Side-chain swaps in an antibody Fv against a DUF3052 protein

The target was a DUF3052 domain-containing protein from Actinomycetota.

Target sequence: MSVISKLQIKPGQSVVVLGKPDDVQLEIEAAGDAAAADAVLAFVTTSGDLLGTDAQAALAAARRDALAWVAYPKGGKLGTDLNRDTLAAALSERGVRPVRQVAIDDTWSALRFRPGD

Starting Fv, numbered sequentially along each chain: VH: EVQLVQSGAEVKKPGASVKVSCKASGYTPFVLSIHWVRQAPGQGLEWIGGISTYNGEAKYRQKFQGRVTMTADTSTSTVYMELSSLRSEDTAVYYCARVSYIFYGEDFAYILDVWGQGTLVTVSS VL: DVQVTQSPSSLSASVGDRVTITCRSSQSVTVSYGDNDLSWYLHKPGKAPQLLIYEISNRASGVPDRFSGSGSGTDFTLTISSLQPEDFATYYCMQKYGKPYTFGQGTKVEIK

Modelled complex:
């Protein structure tokens, strides 16, 4: 199953990708303005990165109920202090709720967020 | 480990108001909302409404709209439910409960996993 | 509003019996990703409600494997495969598909 299919991105939807490492292959034609995009995928490595503008753009997308994904390293890779549960908890405190996890590749997973309860 | 502790029982006359508190203690990284459910004698469980602890936004069941107010005090980790214009049919045990998120398969579920002990409100003339 | 209706309202059973309780919603409550929110609760007098089953079929932490849930669309079932003394209680299904959240009217399981 392709990464696009795992991310629930439909044909014709606009996608913005933020903070993607050069060695990650996505096969996505990223475009445009995160505030208007149908999908936002932000890569974060550590809990400190959740304070940055890429994470803020993903949170804004989640709050308007766009396809909002935050990718993080699996299994402590890249020196991350994040995992599924700590990322879910950190962003749940900021008015969004986690709804799904997918694997992007051997290094990265992503959580989808929607507006909070 | 997480507990919700509610204020004590209340006896009220018709037309009065009651304000019930629900204080959270313990580590609770997933608490996004507190909901209120009641059970009148001989009746089933009835959802009253819920309040987001992030922004204080509350949503109420239509039958309580205009008589119920939910508020949160983040400095004390306490949520309040106030029900006004009480009538005898409001006699019930009132519960607060938190929404929690758990991971299953590739999805997160929302559950009411931690409940307060209940507060009996008796409305009598 | 989504209504949920339980059947039966009450039943009498003995320890060891298989018990089945059904719940029917007024509209489908099964949707994609994180929104299949039909759950089952146990409630005893003087105690807070206790979550048994979430998302139709998943047991909550600490719930014995004699409890199971199934169903889809509008029709859902709670099954207790071998009733134990501590299982005499009132059982509720609840939908959180949409607000207002609604409970079934309850099923009282009594000792025969």
């Amino acid at each position: 199953m392709s990464v696009i299919s795992k991310l629930q991105i439909k044909p014709g939807q606009s996608v913005v990708v933020l903070g993607k490492p050069d060695d990650v292959q996505l096969e996505i034609e990223a475009a445009g303005d995160a505030a208007a995009a149908d999908a936002v995928l932000a890569f974060v490595t550590t809990s400190g990165d959740l304070l940055g503008t890429d994470a803020q753009a993903a949170l804004a997308a989640a709050r308007r109920d766009a396809l909002a994904w935050v990718a993080y390293p699996k299994g402590g890779k890249l020196g991350t202090d994040l995992n599924r549960d700590t990322l879910a908890a950190a962003l749940s405190e900021r008015g969004v709720r986690p709804v799904r996890q997918v694997a992007i590749d051997d290094t990265w997973s992503a959580l989808r967020f929607r507006p909070g309860d | 480990e997480v507990q919700l502790v509610q204020s004590g029982a209340e006896v009220k006359k018709p037309g009065a108001s009651v304000k019930v508190s629900c204080k959270a203690s313990g580590y609770t990284p997933f608490v996004l909302s507190i909901h209120w459910v009641r059970q009148a004698p001989g009746q089933g469980l009835e959802w009253i409404g819920g309040i987001s602890t992030y922004n204080g936004e509350a949503k109420y069941r239509q039958k309580f709209q205009g008589r119920v107010t939910m508020t949160a005090d983040t400095s004390t980790s306490t949520v309040y439910m106030e029900l006004s214009s009480l009538r005898s049919e409001d006699t019930a045990v009132y519960y607060c409960a938190r929404v929690s998120y758990i991971f299953y398969g590739e999805d997160f579920a929302y559950i009411l996993d931690v409940w307060g002990q209940g507060t009996l409100v008796t409305v009598s003339s | 509003d989504v209504q949920v209706t339980q059947s039966p309202s009450s039943l009498s059973a003995s320890v060891g019996d298989r018990v089945t309780i059904t719940c029917r919603s007024s509209q489908s409550v099964t949707v994609s990703y994180g929104d299949n929110d039909l759950s089952w609760y146990l409630h005893k007098p003087g105690k807070a409600p206790q979550l048994l089953i979430y998302e139709i079929s998943n047991r909550a932490s600490g719930v014995p494997d004699r409890f199971s849930g199934s169903g889809s669309g509008t029709d859902f079932t709670l099954t207790i495969s071998s009733l134990q003394p501590e299982d005499f209680a009132t059982y509720y299904c609840m939908q959180k598909y949409g607000k207002p959240y609604t409970f079934g009217q309850g099923t009282k399981v009594e000792i025969k």

No affinity was measured here; the structures and outcomes are all predictions.

In round 1, the binder with VH Y101W was predicted to bind more avidly than the starting sequence. The tyrosine, in CDR-H3, had only grazed target S92, whereas tryptophan lay against target D85 and A88 in a helix and P98 in a strand. VH Y110 also settled against target P98. The larger ring probably helped by spanning helix and strand, and this variant became the parent sequence.

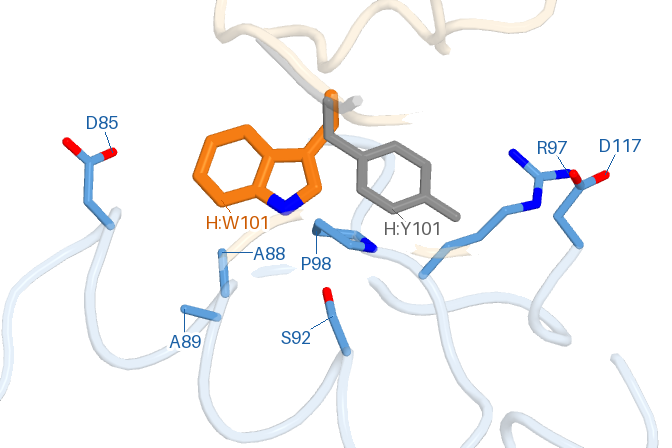
VH Y101W, with the old side chain gray, the new one orange and target residues, including D85, A88, S92 and P98, blue. Only one of the repeated predictions is pictured each time, with dashes for its possible hydrogen bonds; the text counts only contacts that most of the models share.

For the VH D107N + Y110H variant of round 2, the computed strength of binding grew. In CDR-H3, position 107 exchanged its salt bridge to target R100 for a hydrogen bond. Histidine at 110 kept the tyrosine's contact with target R97 and its hydrogen bond to the P98 backbone, but leaned on target V99 instead of P98. VH W101 gained a hydrogen bond to target S92. The contributions of the swaps could not be separated, and both were carried forward.

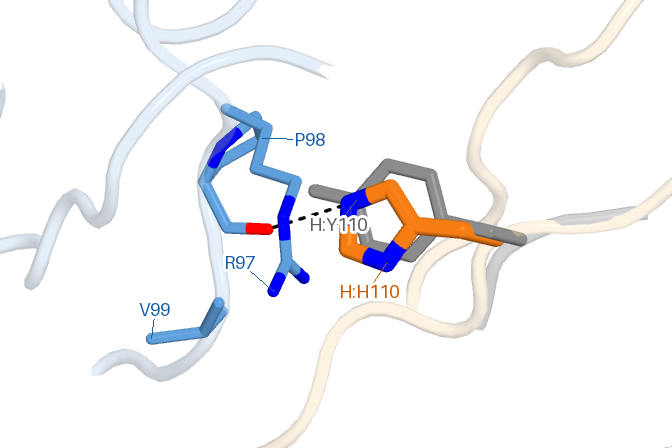
VH Y110H beside target R97, P98 and V99.

After VH N107P + VL D35L in round 3, the binder was predicted to bind more loosely. Proline lost the hydrogen bond to target R100 and only skimmed that strand. In CDR-L1, leucine gave up the aspartate's salt bridges to target R97 and R114 and found no lasting partner. Leaving these arginines without their polar partners was a plausible cost, and the parent sequence stood.

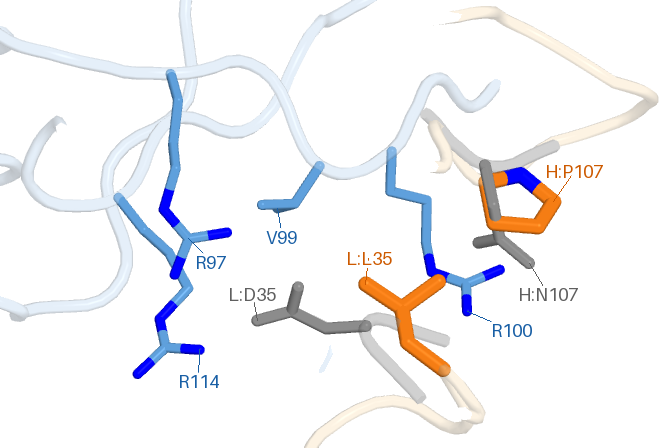
VH N107P + VL D35L with target R97, V99, R100 and R114.

Round 4 brought VH F103L + VL Y33R, which worsened modelled binding. In CDR-H3, leucine still reached target R84 but lacked the phenylalanine's contact with Q101. The CDR-L1 tyrosine had rested on target Q8 and R100; arginine made a backbone hydrogen bond with R100 but put positive charge near target R112. The bond from VH W101 to target S92 also went. Reduced packing or repulsion could have been responsible, and neither swap was kept.

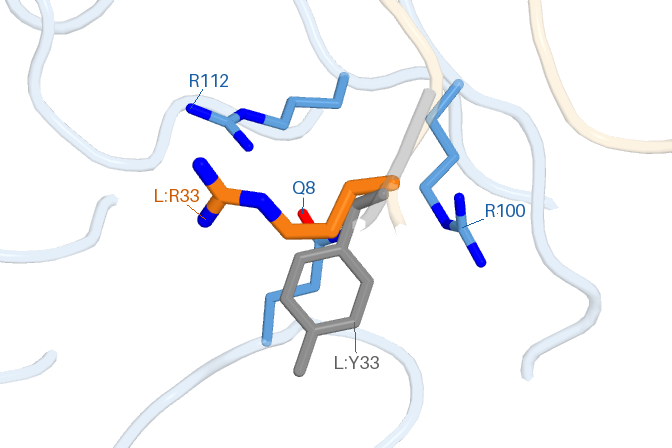
VL Y33R with target Q8, R100 and R112.

Applied in round 5, VH E106D + VL Y33R was predicted to be roughly neutral for binding. The shorter acid in CDR-H3 lost the salt bridge to target R100 but kept the main-chain hydrogen bond with Q101. VL R33 left target Q8 and lay against R100 despite their like charges. Unless the swaps offset each other, neither the salt bridge nor the tyrosine seemed essential here. The parent sequence was unchanged.

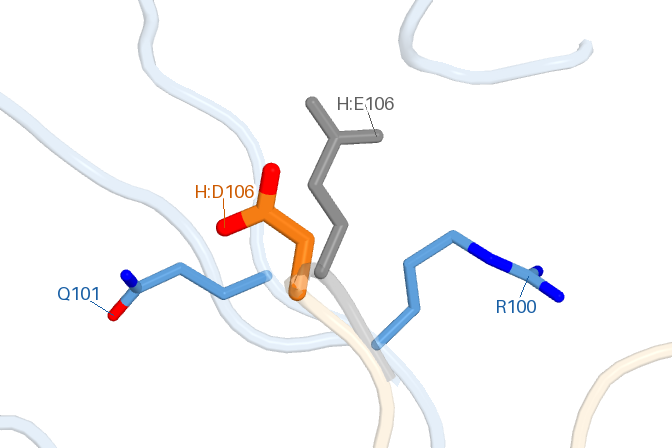
VH E106D beside target R100 and Q101.

With VH F30I + V99T in round 6, binding was expected to stay about level with the parent sequence. Isoleucine in CDR-H1 touched target A89 as phenylalanine had, and threonine in CDR-H3 remained, like valine, at the fringe of target D117. Such similar contacts fitted the outcome, and the swaps were not retained.

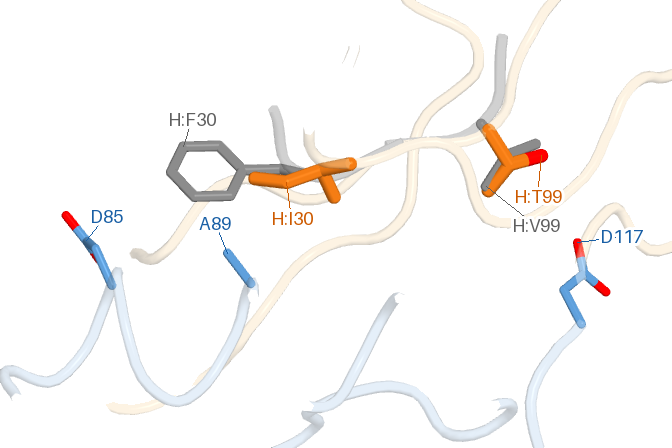
VH F30I + V99T with target D85, A89 and D117.

In round 7, the binder with VH F30T + E106N was predicted to bind more avidly than the parent sequence. Threonine made no stable contact, and neighbouring VH P29 took over the packing on target A89. Asparagine at 106 dropped the salt bridge to target R100 while preserving the main-chain bond with Q101. VL S32 gained a hydrogen bond to target R114 and VL Y33 a backbone one, while VH L32 came off target S92. The gain may have come from this resettling, though neither swap could be credited alone. Both entered the parent sequence.

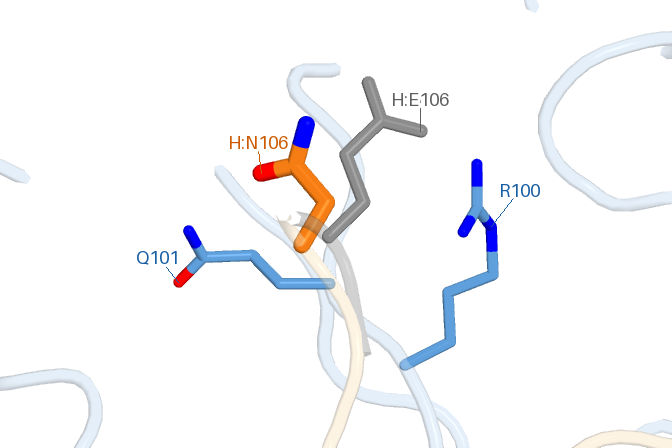
VH E106N beside target R100 and Q101.

For the VH P29F + VL S32Q variant of round 8, predicted binding strength shrank sharply. The CDR-H1 proline had sat on target A89 and the CDR-L1 serine had bonded to target R114; neither larger replacement held a contact. VH L32 left target R97, and VH W101 lost target D85 and its hydrogen bond to S92, although it now leaned on that serine. Compact residues seemed to suit one or both sites, and the pair was discarded.

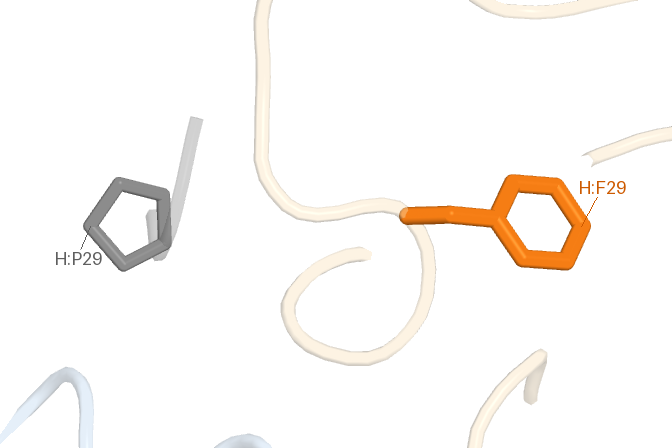
VH P29F, with the old binder laid onto the new pose and no target residue near enough to draw.

After VH F108W + VL Y33R in round 9, the binder was expected to bind far more loosely. The CDR-H3 phenylalanine had nestled among target R84, A88, P98, V99, R100 and L111. Tryptophan kept the main-chain bond to target V99 and most of this packing, but lost L111. VL R33 gave up the tyrosine's contacts with target Q8, V99, R100 and R114 and approached the positive R112. A poor fit of the bulkier ring was plausible, but the tyrosine had gained contacts since round 5, so its loss may also have mattered. The parent sequence stayed.

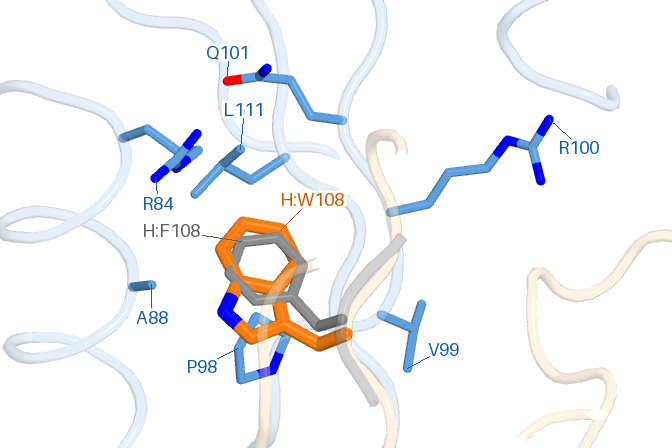
VH F108W among target R84, A88, P98, V99, R100 and L111.

Round 10 brought VH W101Y + H110N, which greatly worsened computed binding. Tyrosine touched target R97 and P98 but relinquished the tryptophan's hold on helix residues D85, A88, A89 and S92. Asparagine lost the histidine's packing on target R97 and its bond to the P98 backbone, merely brushing D117. CDR-H3 had apparently loosened on helix and strand together, and both swaps were dropped.

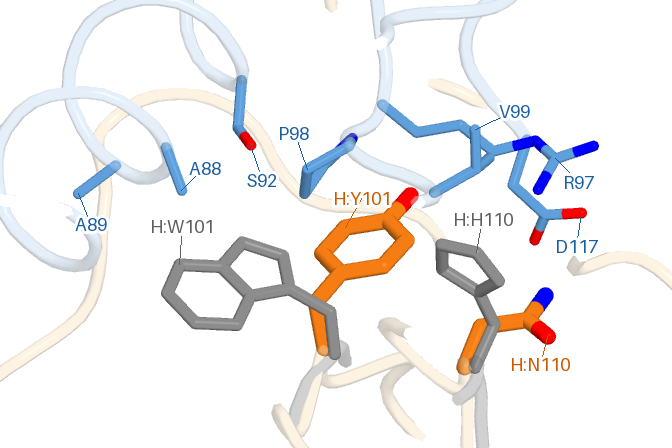
VH W101Y + H110N with target A88, A89, S92, R97, P98 and D117.

Applied in round 11, VH Y54I + V99N was predicted to be detrimental to binding. The CDR-H2 tyrosine had covered target E93, R94 and G95 at the helix end, whereas isoleucine reached only E93. Asparagine gained a hydrogen bond to target D117, but the pose shifted, separating VH P29, L32 and W101 from target A89, R97 and D85, respectively. The new contacts apparently did not repay those losses, and the parent sequence was retained.

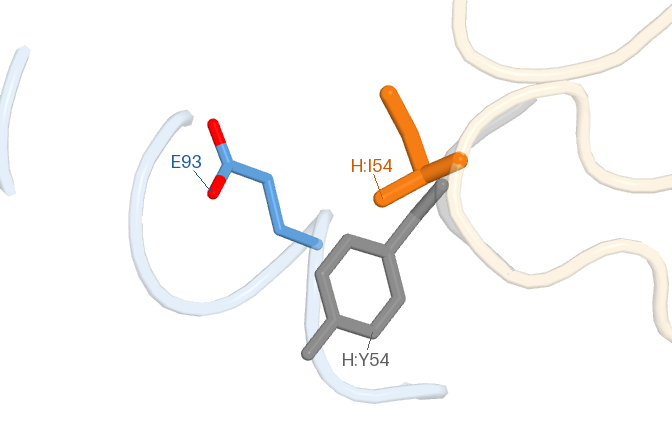
VH Y54I near target E93, with the old binder laid onto the new pose.

With VH S33K + VL D35W in round 12, binding was expected to decrease relative to the parent sequence. The CDR-H1 serine had hydrogen-bonded to target D117; lysine, despite its charge, bonded to the backbone of target S92 instead. Tryptophan lay against target V99 and R114 but could not replace the aspartate's salt bridges, and the pose moved. As in round 3, a hydrophobic residue seemed a poor substitute for this acid, though neither round isolated it. Neither swap went forward.

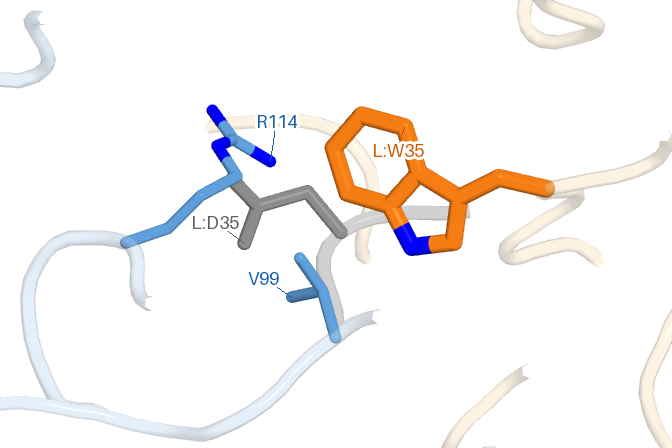
VL D35W near target V99 and R114, with the old binder laid onto the new pose.

In round 13, the binder with VH V99A + F108R was predicted to bind far less avidly than the parent sequence. The complex could not be modelled reliably, so there were no new contacts to interpret. Valine had been peripheral, while phenylalanine had packed extensively at a site flanked by target R84 and R100. That made the added arginine the likelier cause, on chemical grounds only. The variant was set aside.

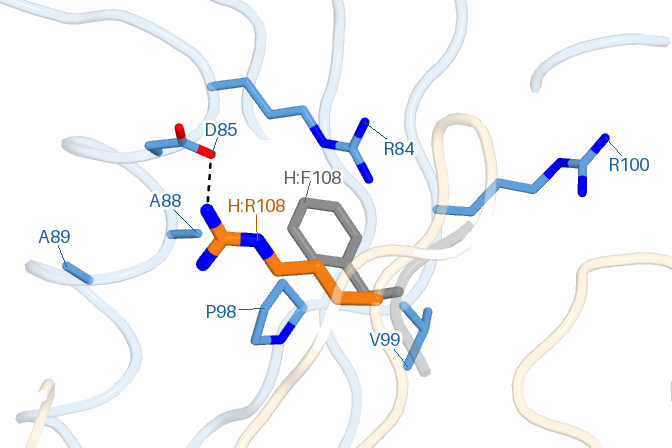
VH F108R with target R84, A88, P98, V99 and R100.

For the VH P29M + VL Y33Q variant of round 14, modelled binding strength shrank greatly. Methionine did not keep the proline's contact with target A89, and glutamine replaced the tyrosine's broad packing and backbone bond with a hydrogen bond to target Q8. VH L32, Y54 and W101 lost target R97, E93 and D85, respectively. Flexible side chains may have supported these loops less well than the rings had, and the parent sequence stood.

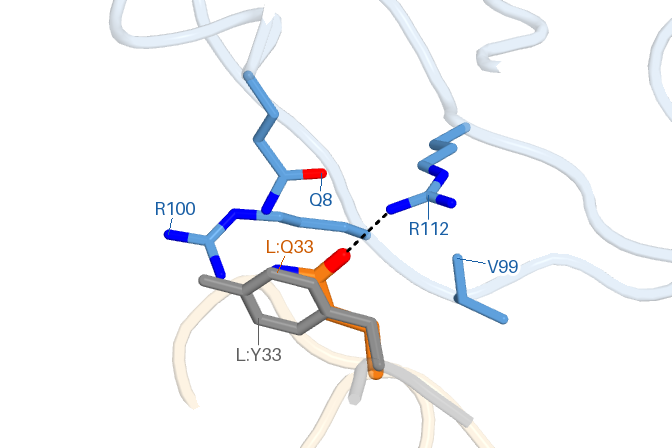
VL Y33Q with target Q8, V99, R100 and R112.

After VH W101Y + N106G in round 15, the binder was predicted to bind much more loosely. Tyrosine offered a hydrogen bond to target D85 in place of the tryptophan's span from helix to strand. Glycine kept the main-chain bond to target Q101, but the pose shifted. Round 1 pointed to the loss of tryptophan as a cause, though glycine might also have slackened the loop. The pair was not kept.

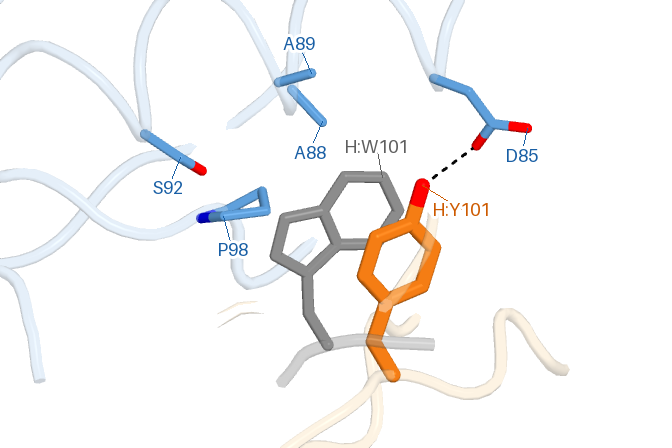
VH W101Y with target D85, A88, A89, S92 and P98.

Round 16 brought VH W101P, which worsened predicted binding. Proline retained only target P98, losing the helix contacts, and VH P29, VH Y54 and VL S32 lost their contacts with target A89, E93 and R114, respectively. This single swap suggested that tryptophan also helped to seat the other loops, and the parent sequence was kept.

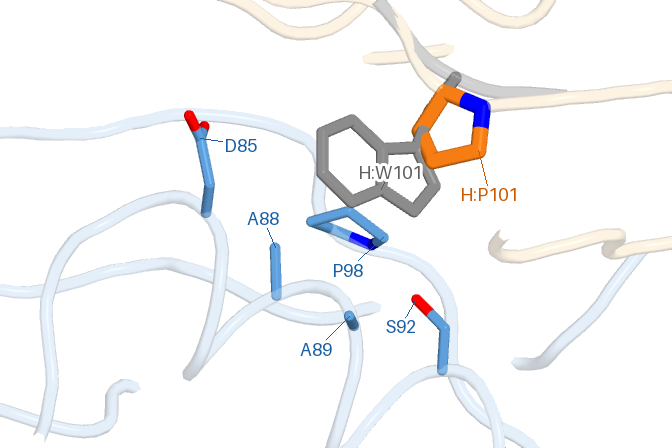
VH W101P with target D85, A88, A89, S92 and P98.

The best design overall was that of round 7, carrying VH F30T + Y101W + E106N + D107N + Y110H with VL unchanged. It was predicted to bind far better than the start, through a confidently modelled interface.

Final sequence: VH: EVQLVQSGAEVKKPGASVKVSCKASGYTPTVLSIHWVRQAPGQGLEWIGGISTYNGEAKYRQKFQGRVTMTADTSTSTVYMELSSLRSEDTAVYYCARVSWIFYGNNFAHILDVWGQGTLVTVSS VL: DVQVTQSPSSLSASVGDRVTITCRSSQSVTVSYGDNDLSWYLHKPGKAPQLLIYEISNRASGVPDRFSGSGSGTDFTLTISSLQPEDFATYYCMQKYGKPYTFGQGTKVEIK

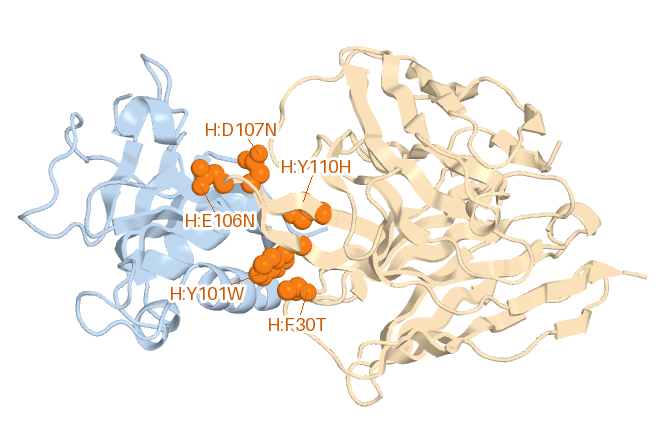
The whole final complex, with the target pale blue, the binder pale orange and side chains that differ from the start as orange spheres.

The predictions favored a binder that laid CDR-H3 aromatics across the target's helix and adjoining strand: tryptophan at VH 101, the only preference isolated by single swaps, and phenylalanine at VH 108 and 103. VH 106, 108 and 110 hydrogen-bonded to the strand's backbone. Asparagines at VH 106 and 107 and histidine at 110 suited this stretch, and target R100 did not need a salt bridge. Charge pairing persisted elsewhere, between VL D35 and target R97 and R114, and between VL K99 and target D117. Around this core, the models favored proline at VH 29 beside threonine at 30, serines at VH 33 and VL 32, and tyrosines at VH 54 and VL 33. They argued against smaller rings at VH 101 and, on the evidence of paired swaps only, against extra bulk or positive charge at VH 108, large residues at VH 29 and hydrophobic replacements for VL D35.